Client: My target is a bacterial DUF4258 domain-containing protein: MALVFSGHALKRMIIRNIDPQTVASIIAAGTCIAEYRDDKPFPSRLLSGWDGNRPIHVVAATDIENDLEYIITVYEPETGKWDESFTKRRTL

The starting minibinder is: MKEEEDIVLRIGFSDEGPSEEEAREIKKIGKEFIAKHLKKKGFSDKEIEEIFRKSKGAWKKSKSKNGSIYFYQFQISKKELKEIVKEIR

The two are predicted to dock like this:
């Protein structure tokens, strides 16, 4: 599975010092916390994982036919909006 | 010195080909990212410049039943990386 980064995702990774290997690890073993089945040209999903103690969310779409994973965005989720695992939004 | 791996970066995807401005920006972002990564690995500025000169950059098209995606791919082999290091260091 090869990764293809959006320009936006890569700019965020430069600024936040996030390595491609961190993103690859989250793609492979991250927790899927949302799906966007209507996204075009491919359905996408939100994955939650970690870079050390730093929570990282990745929005990605799988192109199974070509064995590619499109990385749409990469960001650090806001602490106040998520539970301690960064997999469920806090209610209220 | 740690063993080198192939460097491949795929960046900037869209369902239509990029404009000239988008293509320039995508290549710029890609080079910035690769340079930062290589500096962290201990490559000198001279080595990084040579890597960019030897890298095979090309626009690719992935075609599937769900549509087509265009992206830019930078690539340099482990062999080429070792040669650059030996020539310069």

How does it sit?

Consultant: Every structure and binding outcome here is a model's prediction, not a measurement. The binder's first strand pairs with the target's backbone at Phe5. Its first helix covers target Leu10, Met13 and Ile14 and reaches Asn17 and Asp19. Its second and third strands, with their connecting loop, meet target Phe42, Glu65, Asn66 and Tyr70.

Client: Ser14, in the binder's first strand, has no steady target contact. Is my colleague right to expect weaker binding from p.Ser14Met?

Consultant: No, predicted binding is stronger, and this becomes the best design so far. Met14 packs against target Pro41, Phe42, Ala61 and Tyr70, probably filling a hydrophobic patch that serine is too short and polar to use.

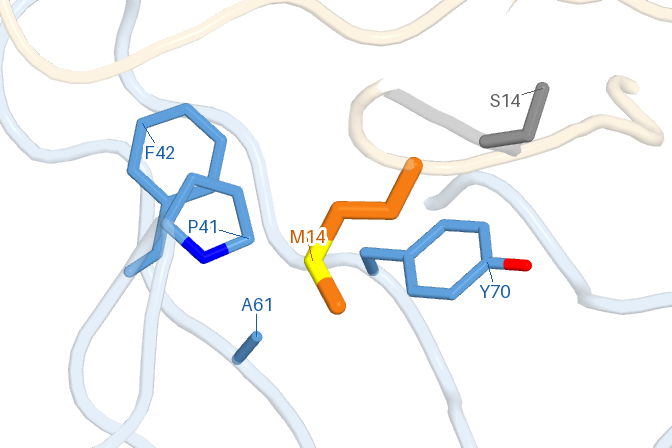
p.Ser14Met beside target Pro41, Phe42, Ala61 and Tyr70, with the old side chain gray, the new one orange and target residues blue. The close-ups each come from a single predicted structure, whose polar contacts are dashed; the text counts only contacts that most of the models share.

Client: In the first helix, Glu25 grazes target Lys11, Ile29 packs on Leu10 and Lys11, and Lys36 hydrogen-bonds to Ile14's backbone. Does p.Glu25Arg + p.Ile29Pro + p.Lys36Arg help or harm?

Consultant: It harms predicted binding greatly, leaving no reliable pose. Proline may disrupt the helix, though the three edits cannot be separated.

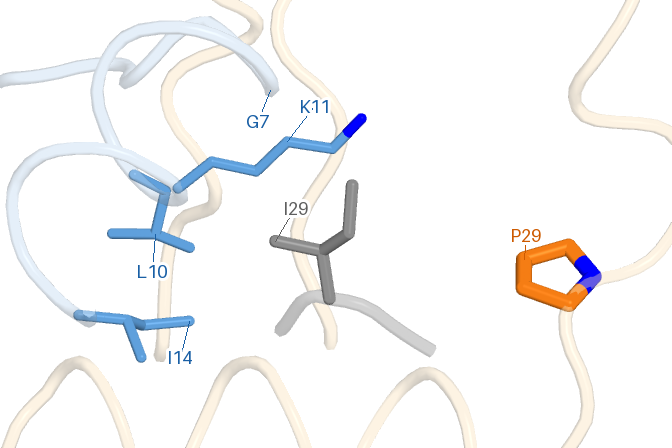
p.Ile29Pro, overlaid on the earlier pose, near target Gly7, Leu10, Lys11 and Ile14.

Client: Leu9, in the first strand, packs on target Phe5 and Leu10. Is p.Leu9Lys tighter or looser than the best design so far?

Consultant: Far looser in the prediction, with no dependable placement. Burying a charge against those hydrophobic residues is probably costly.

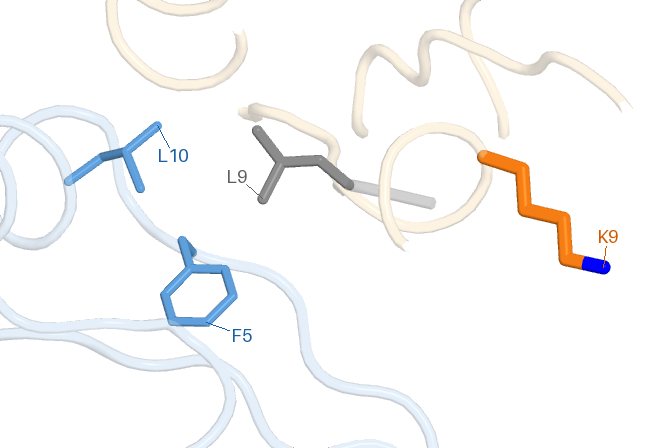
p.Leu9Lys, overlaid on the earlier pose, near target Phe5 and Leu10.

Client: Ile69, in the third strand, touches target Val4, Phe42, Leu68 and Tyr70. Does p.Ile69Thr push affinity up or down?

Consultant: Neither, by prediction, so we keep isoleucine. Threonine retains only target Val4 and Leu68, suggesting that this position's contacts with the two rings are dispensable.

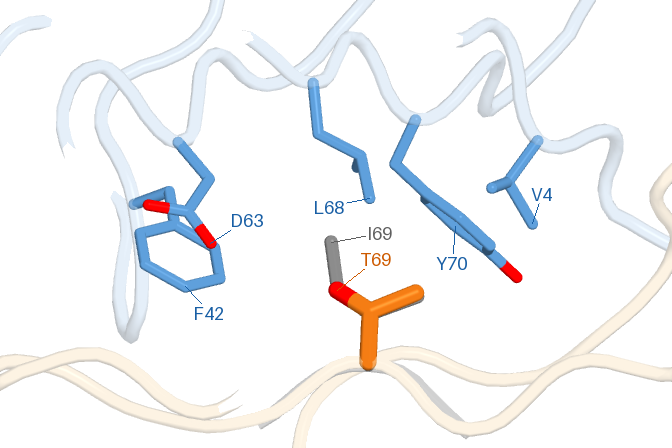
p.Ile69Thr near target Val4, Phe42, Asp63, Leu68 and Tyr70.

Client: Phe33, in the first helix, covers target Leu10, Met13, Ile14 and Pro20. Would dropping p.Phe33Ile mean missing a better binder?

Consultant: No, predicted binding is about the same, and phenylalanine stays. Isoleucine loses target Met13 but keeps the other three, so a smaller hydrophobic group seems sufficient.

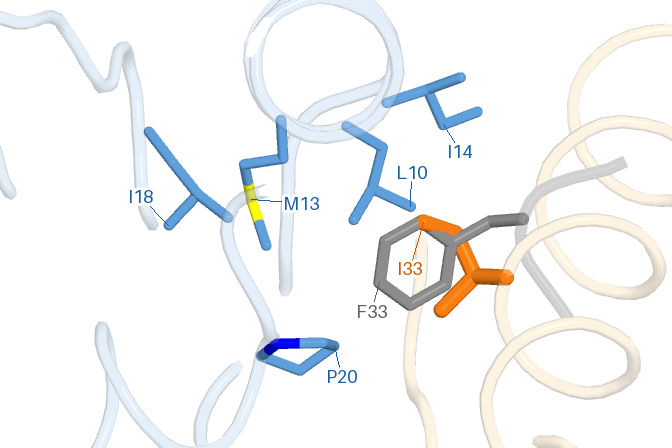
p.Phe33Ile near target Leu10, Met13, Ile14, Ile18 and Pro20.

Client: Back to Leu9, against target Phe5 and Leu10. Does p.Leu9Arg improve recognition?

Consultant: No, predicted recognition is far worse. Arginine loses both contacts and merely brushes target Pro20. Like lysine, it seems unable to replace leucine's hydrophobic packing.

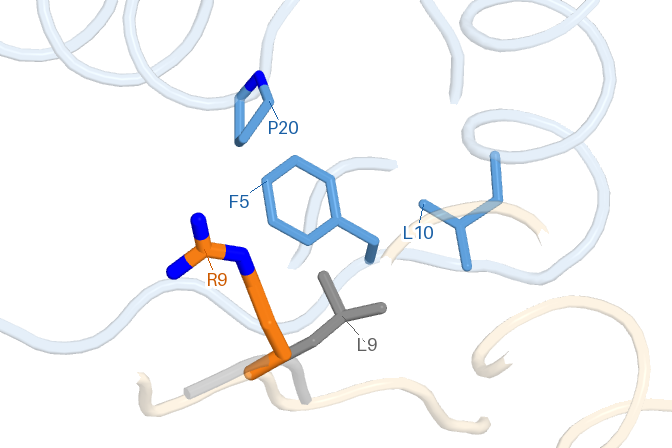
p.Leu9Arg near target Phe5, Leu10 and Pro20.

Client: Helix residue Glu32 touches target Ile14, second-strand Ser64 touches Glu65, and loop residue Asn66 touches Phe42. My colleague expects p.Glu32Arg + p.Ser64Ala + p.Asn66Phe to bind more poorly. Do you?

Consultant: Yes, far more poorly in the model. No trustworthy pose emerges, so contacts cannot show which edit is responsible.

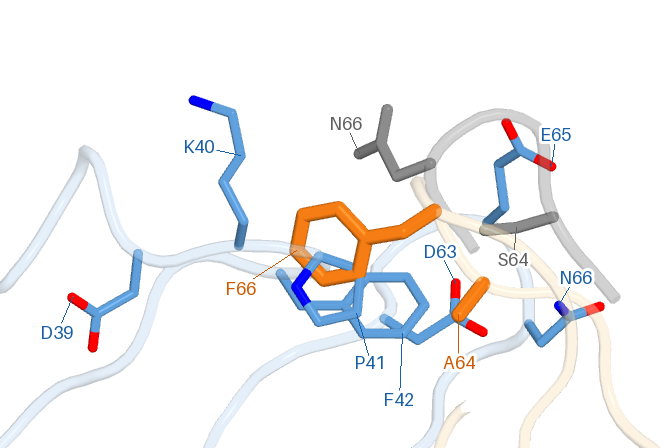
p.Ser64Ala and p.Asn66Phe, overlaid on the earlier pose, near target Pro41, Phe42, Asp63, Glu65 and Asn66.

Client: Leu9 meets target Phe5 and Leu10, helix residue Ile26 skims Gly7, and second-strand Lys63 makes a backbone hydrogen bond to target Asn66. Plainly, does p.Leu9Tyr + p.Ile26His + p.Lys63Ala help?

Consultant: It hurts predicted binding badly. His26 packs on target Gly7 and Ala63 keeps the backbone bond, but Tyr9 only grazes target Pro20. Losing leucine's packing is a plausible cause, though not isolated here.

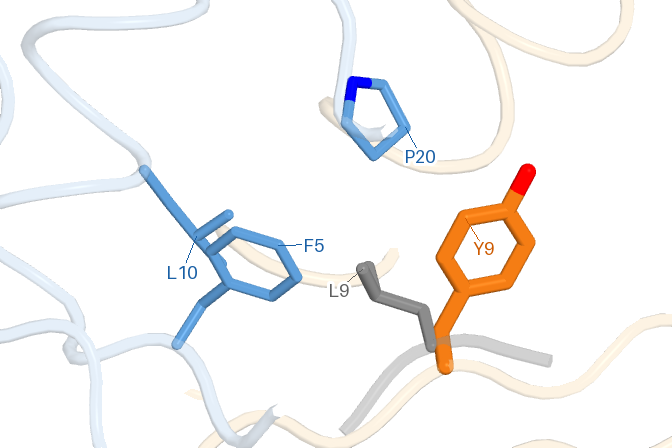
p.Leu9Tyr near target Phe5, Leu10 and Pro20.

Client: Phe71, in the third strand, rests on target Val4. Is p.Phe71Tyr tighter or looser?

Consultant: Neither; modelled affinity is comparable, so we leave it out. The ring still meets target Val4, and the hydroxyl apparently adds little.

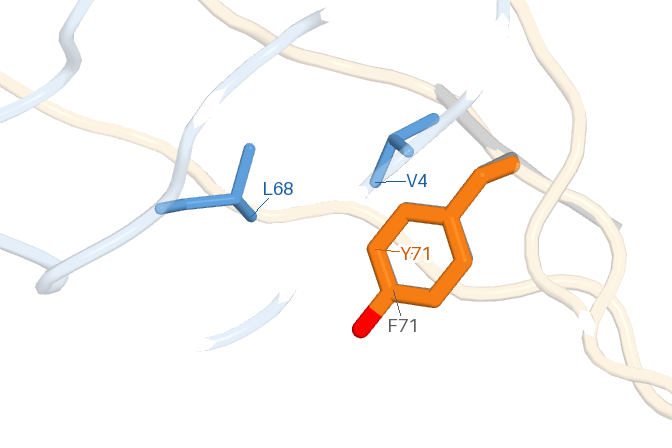
p.Phe71Tyr near target Val4 and Leu68.

Client: The binder's loop residue Asn66 lies against target Phe42. Which way does p.Asn66Trp move affinity?

Consultant: Down, the model says. Tryptophan keeps target Phe42 and adds Ile64 and Glu65, so the contacts don't explain the decline. Its bulk may suit the loop poorly.

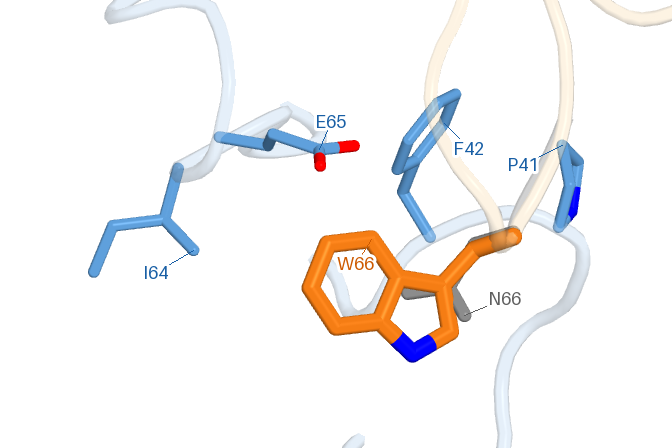
p.Asn66Trp near target Pro41, Phe42, Ile64 and Glu65.

Client: Loop residue Gly17 has no steady contact. In the first helix, His37 grazes target Asp19, while Lys40 hydrogen-bonds to Asn17 and salt-bridges to Asp19. Would I miss anything by dropping p.Gly17Glu + p.His37Tyr + p.Lys40Arg?

Consultant: Yes, keep it: predicted binding improves, making it the best design so far. Tyr37 packs on target Asp19 and Pro20. Arg40 keeps both polar interactions and adds packing on target Asn17, while binder Lys41 gains a salt bridge to Asp19. Glu17 makes no lasting contact. Fuller coverage of this target loop may explain the gain, but no single edit can be credited.

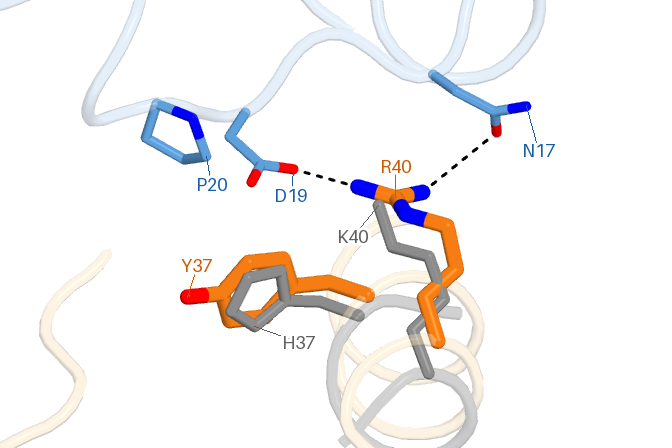
p.His37Tyr and p.Lys40Arg near target Asn17, Asp19 and Pro20.

Client: First-strand Arg10 packs on target Ala2, Leu3 and Val4 and pairs with Phe5's backbone. Does p.Arg10Lys improve recognition?

Consultant: No, predicted recognition is essentially unchanged, and arginine stays. Lysine retains only target Val4 and the backbone bond, but another long, positive side chain appears adequate.

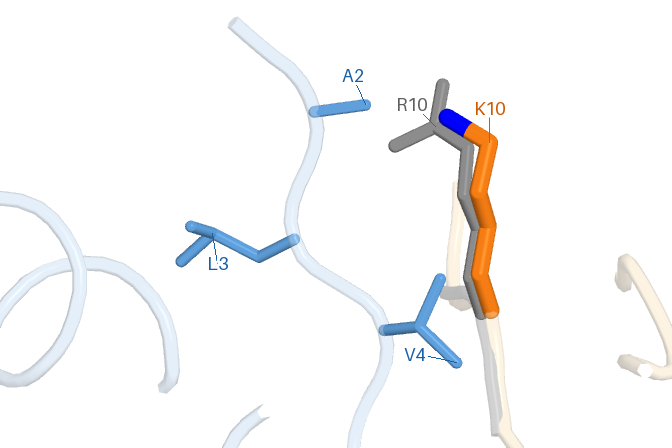
p.Arg10Lys near target Ala2, Leu3 and Val4.

Client: Arg10 lies along that target strand, Glu32 touches target Ile14, and Lys63's backbone bonds to target Asn66. Is my colleague right to expect poorer binding from p.Arg10Ala + p.Glu32Lys + p.Lys63Met?

Consultant: Yes, predicted binding is much poorer. Ala10 loses target Ala2 and Leu3, while Lys32 and Met63 preserve their predecessors' contacts. Binder Lys41 also loses its salt bridge. These shifts don't readily explain so large a drop.

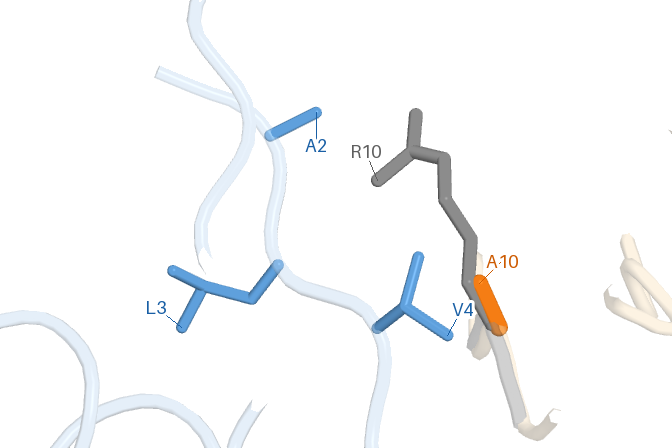
p.Arg10Ala near target Ala2, Leu3 and Val4.

Client: First-strand Gly12 makes backbone hydrogen bonds to target Phe5 and Tyr70, loop residue Asp15 touches Pro41, and Phe33 covers the patch around Leu10. Does p.Gly12Thr + p.Asp15Leu + p.Phe33Met help or harm?

Consultant: It harms predicted binding severely, with no credible pose. A side chain at position 12 might crowd the strand pairing, but the other edits could contribute.

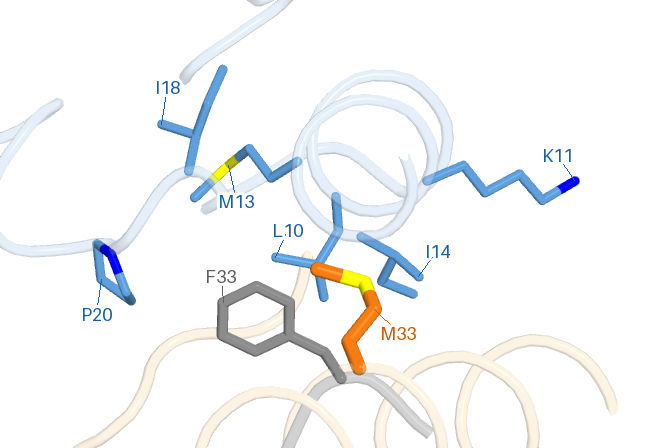
p.Phe33Met, overlaid on the earlier pose, near target Leu10, Lys11, Met13, Ile14, Ile18 and Pro20.

Client: Again, binder Asn66 touches target Phe42. Is p.Asn66Ser tighter or looser?

Consultant: Neither, as modelled, so asparagine stays. Serine keeps that contact, and binder Ser64 gains a hydrogen bond to target Asp63. Small polar residues seem to suit this loop better than tryptophan.

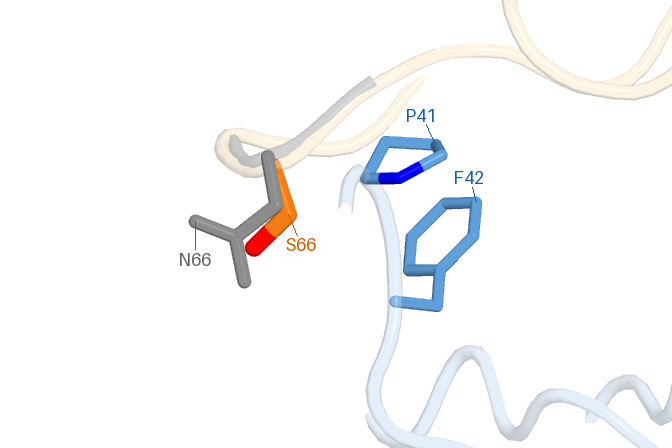
p.Asn66Ser near target Pro41 and Phe42.

Client: Ile29 packs on target Leu10 and Lys11. In the second strand, Ser62 hydrogen-bonds to target Asn66 and Ser64 touches Glu65. Does p.Ile29Gln + p.Ser62Leu + p.Ser64His raise or lower affinity?

Consultant: Predicted affinity falls sharply. Gln29 only skims target Gly7 and Leu10, Leu62 trades the hydrogen bond for packing on Asn66 and Leu68, and His64 meets Phe42. Binder Met14 loses target Pro41 and Phe42, so the edits together may unseat its packing.

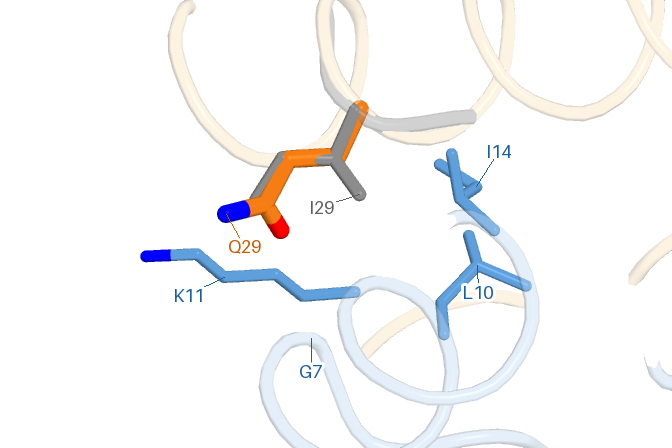
p.Ile29Gln near target Gly7, Leu10, Lys11 and Ile14.

Client: Helix residues Lys36 and Lys41 meet target Ile14 and Asp19 respectively, and third-strand Gly67 brushes Pro41 and Phe42. Would skipping p.Lys36Arg + p.Lys41Tyr + p.Gly67Leu cost me a better binder?

Consultant: No, drop it; predicted binding is far weaker, without a reliable pose. Tyrosine cannot form Lys41's salt bridge, and leucine may strain the turn, but neither explanation is established.

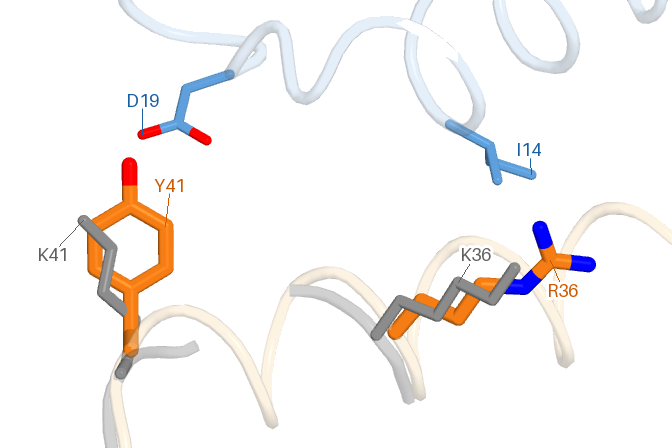
p.Lys36Arg and p.Lys41Tyr, overlaid on the earlier pose, near target Ile14 and Asp19.

Client: Arg10 spans target Ala2, Leu3 and Val4. Does p.Arg10Ala alone improve recognition?

Consultant: No, predicted recognition worsens, though less than in the triple mutant containing it. Alanine keeps target Val4 and the backbone bond, just as lysine does, so contacts alone don't explain the difference. Length or positive charge may matter.

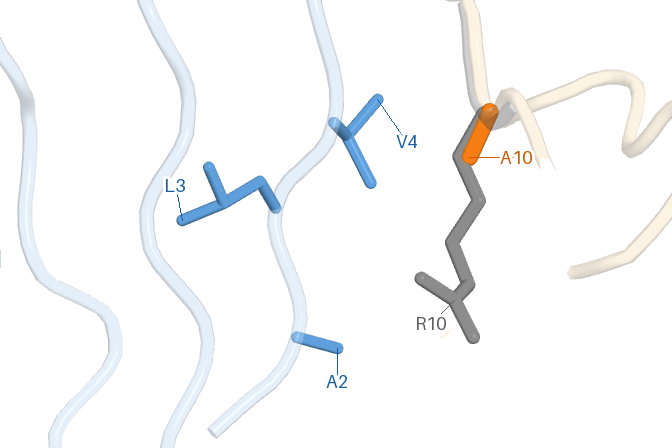
p.Arg10Ala alone, near target Ala2, Leu3 and Val4.

Client: Which design is best overall?

Consultant: The one carrying p.Ser14Met + p.Gly17Glu + p.His37Tyr + p.Lys40Arg, predicted to bind far better than the start, with a confidently modelled interface: MKEEEDIVLRIGFMDEEPSEEEAREIKKIGKEFIAKYLKRKGFSDKEIEEIFRKSKGAWKKSKSKNGSIYFYQFQISKKELKEIVKEIR

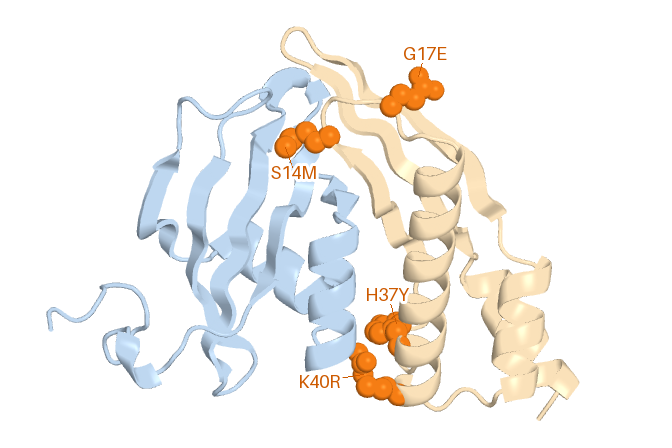
The final complex, with the target pale blue, the binder pale orange and side chains that differ from the start as orange spheres.

Client: What does this target want from a binder?

Consultant: The predictions favor a first strand paired with target Phe5, carrying leucine at 9, a long positive side chain at 10, and methionine at 14 against target Pro41, Phe42, Ala61 and Tyr70. On the helix, they favor hydrophobic residues at 29 and 33 over target Leu10, and the combination of Tyr37, Arg40 and Lys41 around target Asp19. Binder positions 33, 69 and 71 tolerate conservative changes, and 66 suits a small polar residue.

They argue against positive charge at 9, alanine at 10 and tryptophan at 66. Replacing Gly12, Ile29 or Gly67, or enlarging Ser62 and Ser64, also looks risky, though that evidence comes only from combined edits.